# Fitting a nanobody to L-fucose mutarotase

The surface this nanobody covers on bacterial L-fucose mutarotase has two parts. One is a largely hydrophobic patch formed by strands and neighbouring helices, which meets the middle of CDR3. The other is a long loop near the target's C-terminus, offering nonpolar side chains, backbone groups and a few charges to all three CDRs.

The structures and outcomes here are all computed predictions, and none comes from an experiment.

Target sequence: MQQYALTLDLKDDPQLIVEYEHYHQQVWPEVLAAIRHVGVLEMKIFRTGNRMFMLMETSDDYDPQRAAEYFQSDAKSQQWEKLMDKFQQRIVGAPADVKWVAMDCCFQLSGQ

Starting nanobody: QVQLQESGGGLVQAGGSLRLSCAASEHTRYAKAMGWFRQAPGKEREFVAAITRFRGITYYADSVKGRFTISRDNAKRTQYLQMSSLKPEDTAVYYCAAIYLSLNNLPIIEIIYWGQGTQVTVSS

Here is the predicted structure of the unmutated complex.
């Protein structure tokens, strides 16, 4: 099992934030199926204000390159990606084509 | 915007040493790793070395292990590739790279930003 921690902001607009959360209460079935197909076992998105944190867990054989190729060919996943641009705000200081920014684990109790 | 500027390339005799530098813009603060790749004429660009932003863990291609050392100065936002025991087969254009791990709402992907490159030529 592999873990990824990532962060991203939402545009700081209360109406857009509410709409973003409504979409995530009923994520399109085709998008959920695509996420599971590529080996994502769990995905949780947390929010405080306009700041978000995602924790994602994958199978050991999850391959980001193959997953990217699969999503690139999946029309519903591309439509979902485009829809999310309405709500998301890039992290200040990240390049324009980087959305979710990977985070490092700076402390792990079990490794003490 | 990501800006990477290499320097320190040049002509050196086999067995010699050379230090490459890469100055990076503020936009690289969120890169997962910084690294070096190289491309010899007629060949594909290949990985040489990388250093992670967090804790400075280093990785090397087998062909350069023990001869090359990657390091960084975070205060200057600069990374270095110290090359020693240079061989003619190390002749290439060397590219500084900023490596991001990113998710566009779906899969994690690697996004790599490149510098302009600096020529290293090793003569016999």

Residues are numbered sequentially along each chain, without an antibody numbering scheme. Every replacement is in the binder, and each round starts from, and is compared with, the best design so far.

## The middle of CDR3 and the target's helices

Round 1 makes the replacement L106V in CDR3, which is predicted to improve binding. Leucine rests against target I35 and F71, both in helices, and valine keeps those same partners. The contacts therefore don't explain the gain, though a shorter, beta-branched side chain may fit more easily while staying hydrophobic. L106V is carried forward.

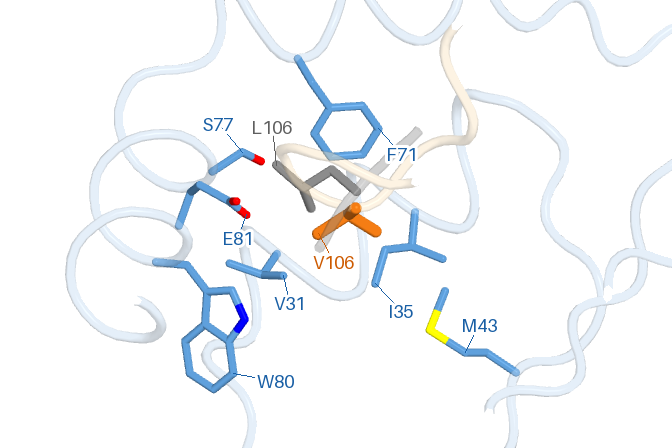
L106V, with the old side chain in gray, the new one in orange and target residues, including I35 and F71, in blue. These views use one predicted model apiece and draw its polar contacts as dashes; a bond that most other predictions lack is treated as absent in the text.

Round 2 tries N104D, and predicted affinity is essentially unchanged. The binder's asparagine lies against target K99. Aspartate keeps that contact and adds a salt bridge, but it also brings a negative charge close to target E81. Attraction and repulsion plausibly cancel, and the asparagine stays.

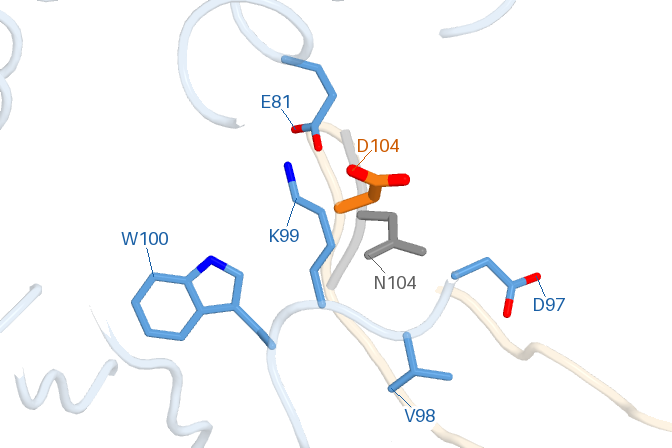
N104D beside target E81, K99 and W100.

Round 3 combines N104D with V106G, and predicted affinity falls. Binder D104 now sits against the like-charged target E81 with no compensating bridge to K99. Glycine only grazes target I35, M43, M56 and F71, where valine made solid contact with I35 and F71. Binder S102 and L103 also lose hydrogen bonds to the target backbone at K99 and W100, respectively. Since N104D alone is neutral, the likely cause is the glycine or its combination with aspartate. Neither is kept.

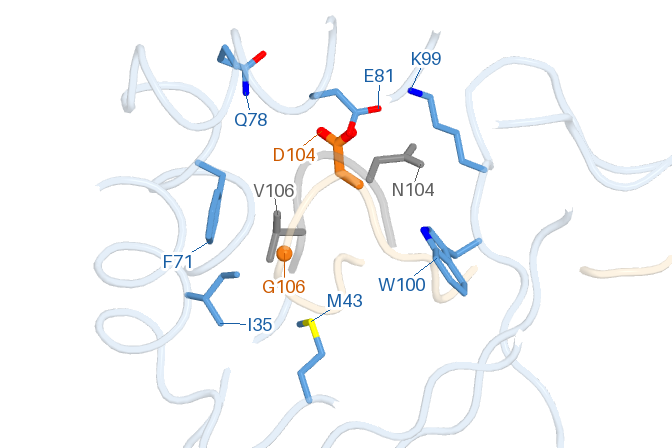
N104D and V106G among target I35, M43, F71, E81 and K99.

## The target's long loop and adjoining strands

In round 4, I111F is predicted to diminish binding. Binder I111, late in CDR3, touches both D97 and V98 in the target's long loop, whereas phenylalanine reaches only V98. A flat, bulky ring seems to match this spot less well than a compact aliphatic group, so isoleucine remains.

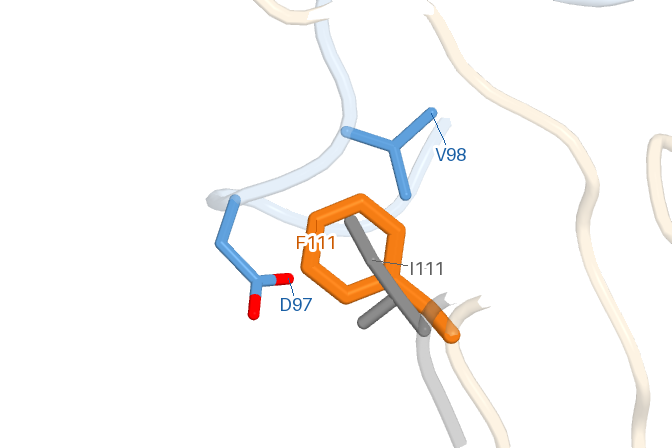
I111F next to target D97 and V98.

Round 5 pairs L101F with I108L, for a predicted loss. Binder L101 lies against target A102, and their backbones share a hydrogen bond. Phenylalanine loses that bond and merely brushes target W100 and A102. At binder position 108, leucine keeps the contact with target Y4 and the backbone hydrogen bond to Y62, but it leans on Y62 in place of the strand residues L6 and M56.

New contacts from binder N104 to target E81, and from binder N105 to target M84, do not make up the difference. Both replacements give something up, so the loss cannot be assigned to either, and both are dropped.

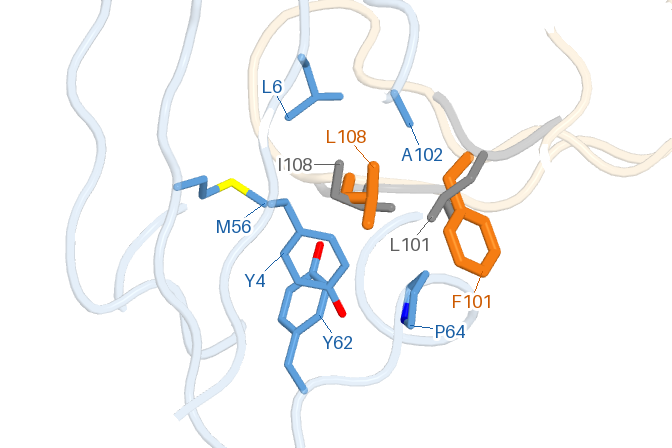
L101F and I108L with target Y4, L6, M56, Y62 and A102.

Round 6 introduces Y30N and Y113L, and predicted affinity falls sharply. Binder Y30, in CDR1, spreads over target I91, G93, A94 and V101, while binder Y113 rests on target P95. The variant cannot be placed reliably on the target, so its contacts are unknown. Aromatic rings generally pack well against proline and small loop residues, and removing two may cost too much nonpolar surface, although their separate shares are unclear. Both tyrosines stay.

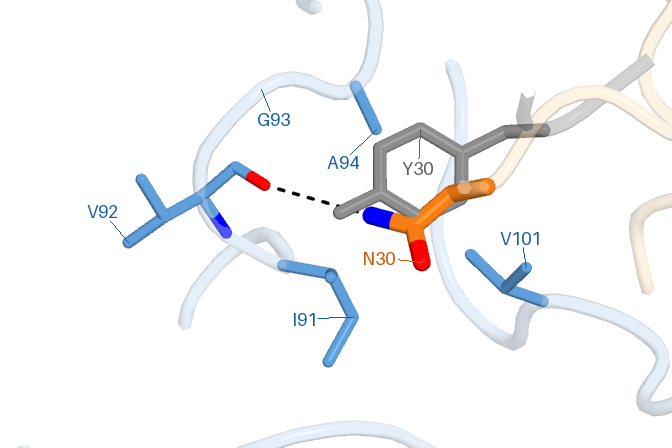
The site of Y30N, with target I91, G93, A94 and V101.

With L103I in round 7, predicted affinity rises. Leucine and isoleucine both nestle against target L6, M54, M56 and W100, and both make a backbone hydrogen bond with W100. The unchanged partners offer no explanation. One possibility is that isoleucine's preference for an extended backbone suits this stretch of CDR3. The best design so far now carries L103I and L106V.

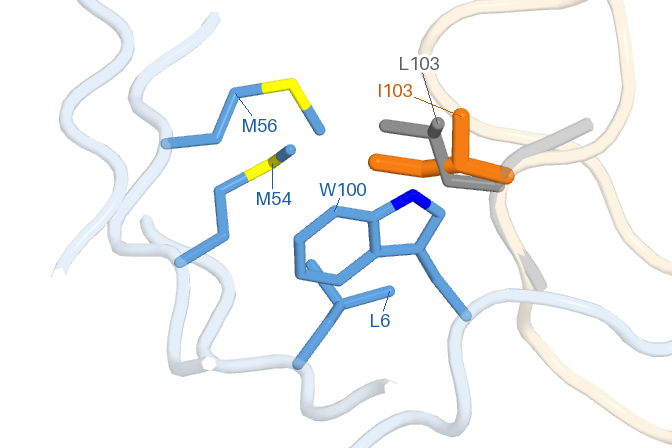
L103I against target L6, M54, M56 and W100.

Round 8 tests L101H with I103P, giving a large predicted loss. No dependable pose emerges, so any explanation rests on the old contacts. Binder L101 touches target Y4 and A102, binder I103 sits on the hydrophobic strands, and both bond to the target's backbone. Proline has no amide hydrogen to donate and restricts the chain's shape, while histidine brings polarity to a nonpolar contact. Either could be responsible, and the pair is discarded.

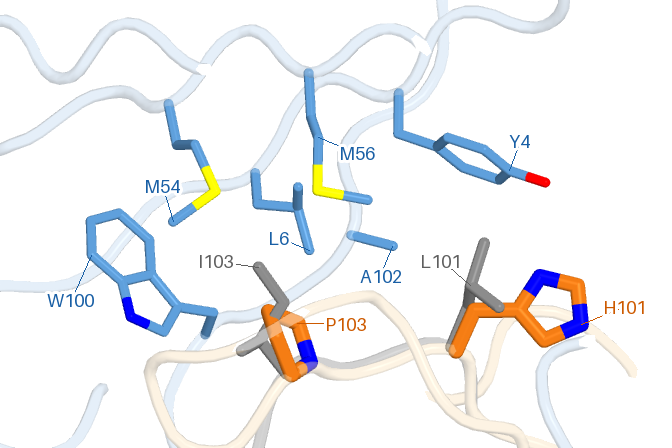
The sites of L101H and I103P, with target Y4, L6, M54, W100 and A102.

## The CDR3 turn and the CDR1 contact

Round 9 makes V106G on its own, which is predicted to impair binding. In the model of the best design so far, binder V106 now lies against target A67 and A68. Glycine leaves these and only skims target M43 and F71. Binder I109 picks up target A68, but binder S102 loses target V98. With the rest of this turn unchanged, the valine's packing apparently goes without an adequate substitute, and valine is retained.

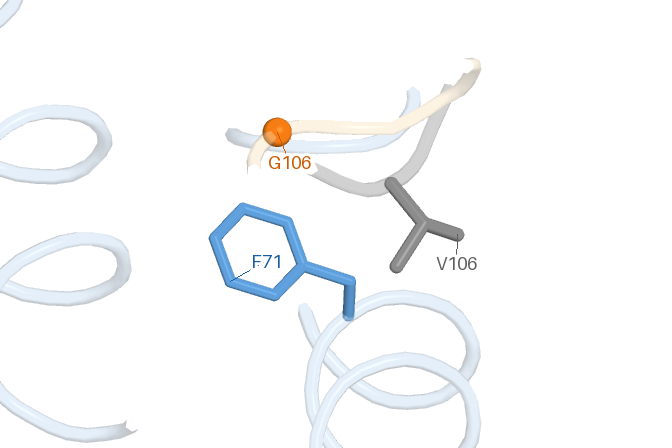
V106G near target F71, with the old binder superimposed on the new pose.

Round 10, Y30L, leaves predicted binding about level. Leucine still covers target G93, A94 and V101, but it gives up tyrosine's contact with I91 and its hydrogen bond to the V92 backbone. Binder H27 also loses touch with target G93. This suggests that hydrophobic coverage matters more here than the ring or its hydroxyl. The design keeps Y30.

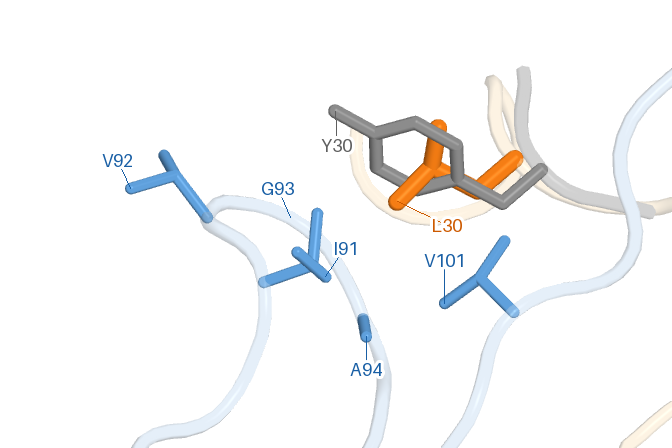
Y30L over target I91, V92, G93, A94 and V101.

Round 11 joins V106G to P107A, and the pair is predicted to boost binding. Beforehand, binder V106 contacts target A67 and A68, and binder P107 contacts target V38, V40 and F71. Afterwards, alanine takes over A67 and A68 while keeping F71, and the glycine backbone forms a hydrogen bond to target Y62. Binder N104 gains a contact with target E81, and binder N105 settles against target S77 and bonds to its backbone. Some packing on target Y4, G93 and V98 is lost.

Round 9 tests the same glycine in the same background, so P107A is what turns that predicted loss into a gain. Removing proline's ring may let the turn use glycine's flexibility to reseat itself, although alanine without the glycine is untested. Both replacements are carried forward alongside L103I.

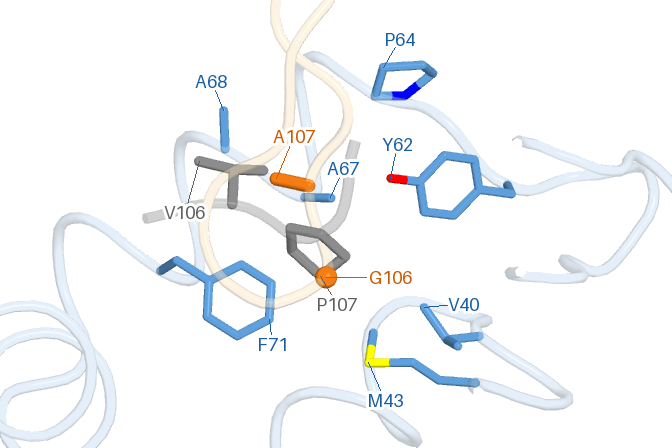
V106G and P107A with target V40, Y62, A67, A68 and F71.

Round 12 brings in N105W, and predicted affinity drops. The binder's asparagine touches target F71, S77 and E81, with hydrogen bonds to the latter two. Tryptophan instead reaches target H24, I35, M43 and W80. The new packing apparently does not repay the loss of those polar links to the helix, so N105 stays.

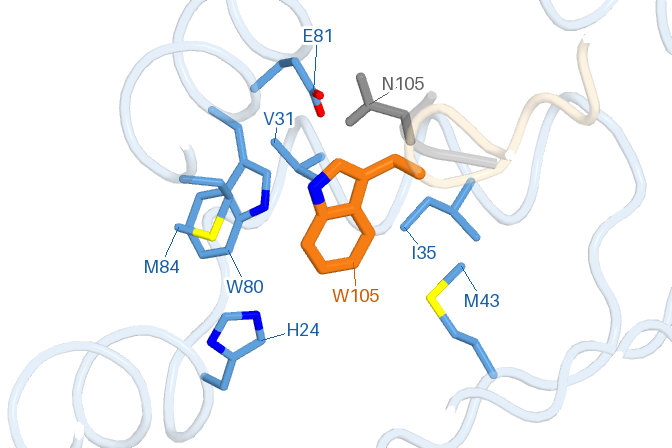
N105W among target H24, I35, M43, W80 and E81.

## Along the target's long loop

In round 13, S102F is predicted to impair binding severely. Binder S102 makes a hydrogen bond to the backbone of target W100, at a point where the chains run close together. The variant has no trustworthy bound model, but phenylalanine lacks serine's hydroxyl and may be too bulky for such a close approach. Serine is kept.

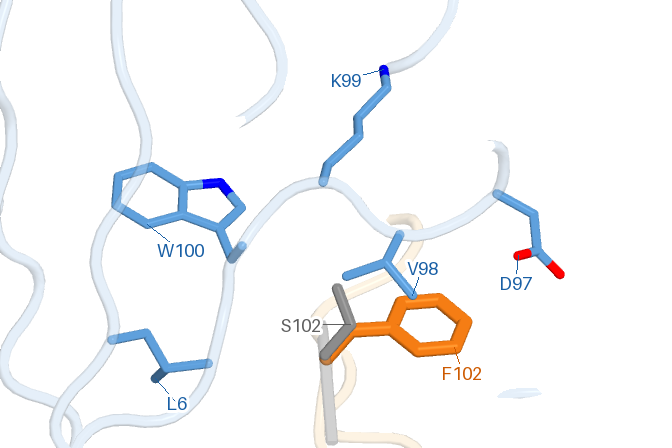
The site of S102F, with target V98, K99 and W100.

Round 14 makes Y100P, and the predicted loss is large. Binder Y100 lies over target P95 and V98, while the position of the proline variant on the target is too uncertain to describe. Proline removes the aromatic surface and could also bend the start of CDR3 away from the target's backbone. This round cannot separate those effects, and tyrosine remains.

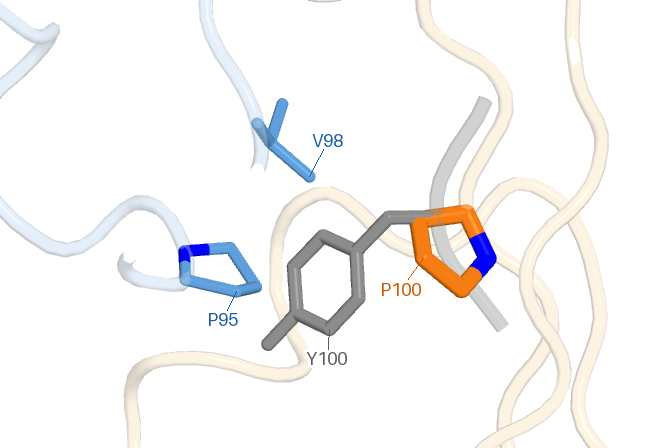
The site of Y100P, with target P95 and V98.

Round 15 tries K32L in CDR1, which is predicted to diminish binding. Binder K32 forms a salt bridge with target D104. Leucine touches target A102 and D104 but offers no countercharge, which probably explains the loss. Binder F54 also comes away from target C105, and binder L101 from target A102. The lysine stays.

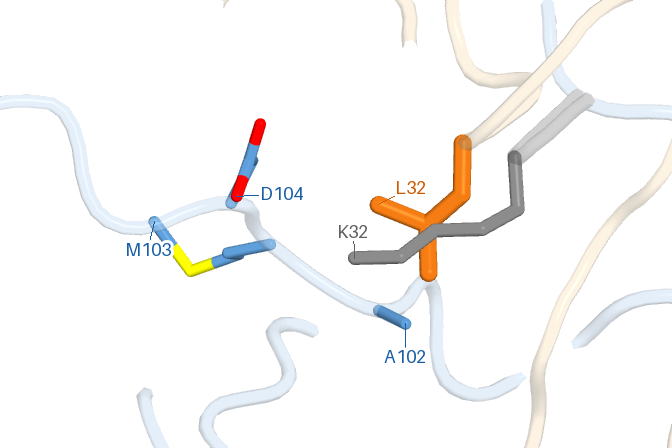
K32L beside target A102, M103 and D104.

## The CDR3 turn beside the helices

Round 16 makes G106H, and predicted affinity falls. Histidine reaches target I35, M43 and W80, but glycine's backbone hydrogen bond to target Y62 disappears. Binder N104 loses target E81, binder N105 loses its bond to target S77, and binder A107 loses target A68. The larger side chain seems to undo much of the arrangement formed in round 11, so glycine is retained.

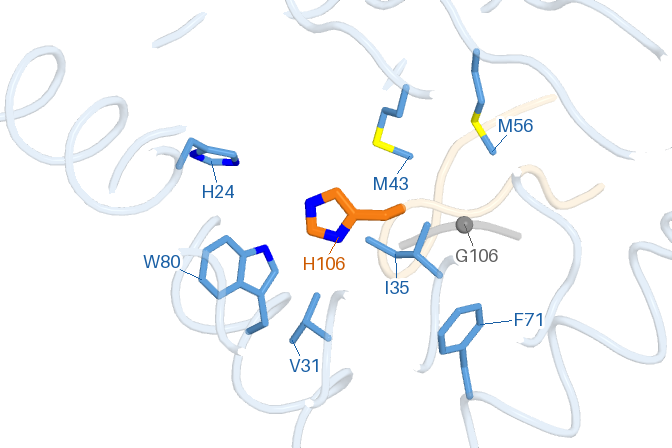
G106H among target I35, M43, F71 and W80.

## The whole interface

The best design overall comes from round 11 and differs from the start by L103I, L106G and P107A. Its predicted binding is far better than the starting nanobody's, though the interface is modelled with only moderate confidence.

Final nanobody: QVQLQESGGGLVQAGGSLRLSCAASEHTRYAKAMGWFRQAPGKEREFVAAITRFRGITYYADSVKGRFTISRDNAKRTQYLQMSSLKPEDTAVYYCAAIYLSINNGAIIEIIYWGQGTQVTVSS

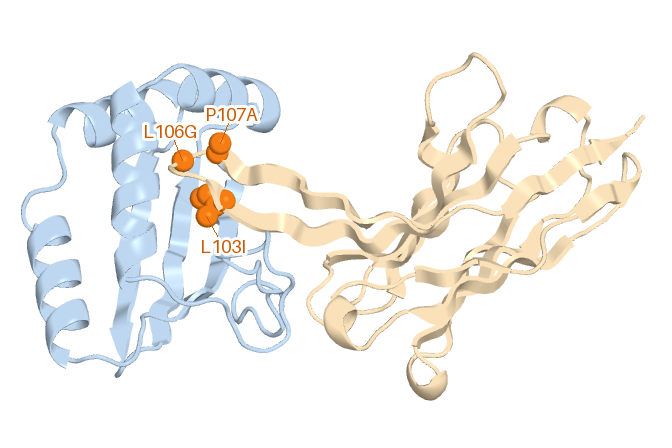
The final complex, with the target in pale blue, the binder in pale orange and the replacements L103I, L106G and P107A as orange spheres.

The predictions favor a binder that sets branched aliphatic side chains on the target's strands, with isoleucine preferred to leucine at binder position 103 and retained at 108. Along the target's long loop, they favor binder Y100, a small polar S102 and an aliphatic I111. Binder L101 and Y113 also sit here, but they are only replaced alongside other residues, so the case for each is weaker. Binder position 30 accepts tyrosine or leucine. Target D104 is best met by a positive charge at binder position 32, next to the untested salt bridge from binder R53.

Against the helices, the predictions favor a hydrogen-bonding asparagine at binder position 105, followed by glycine and alanine together. They disfavor glycine at 106 while proline remains at 107, proline at 100, and the bulky rings tried at 102, 105, 106 and 111. An acidic side chain at binder position 104 brings no predicted benefit, probably because target E81 lies too close.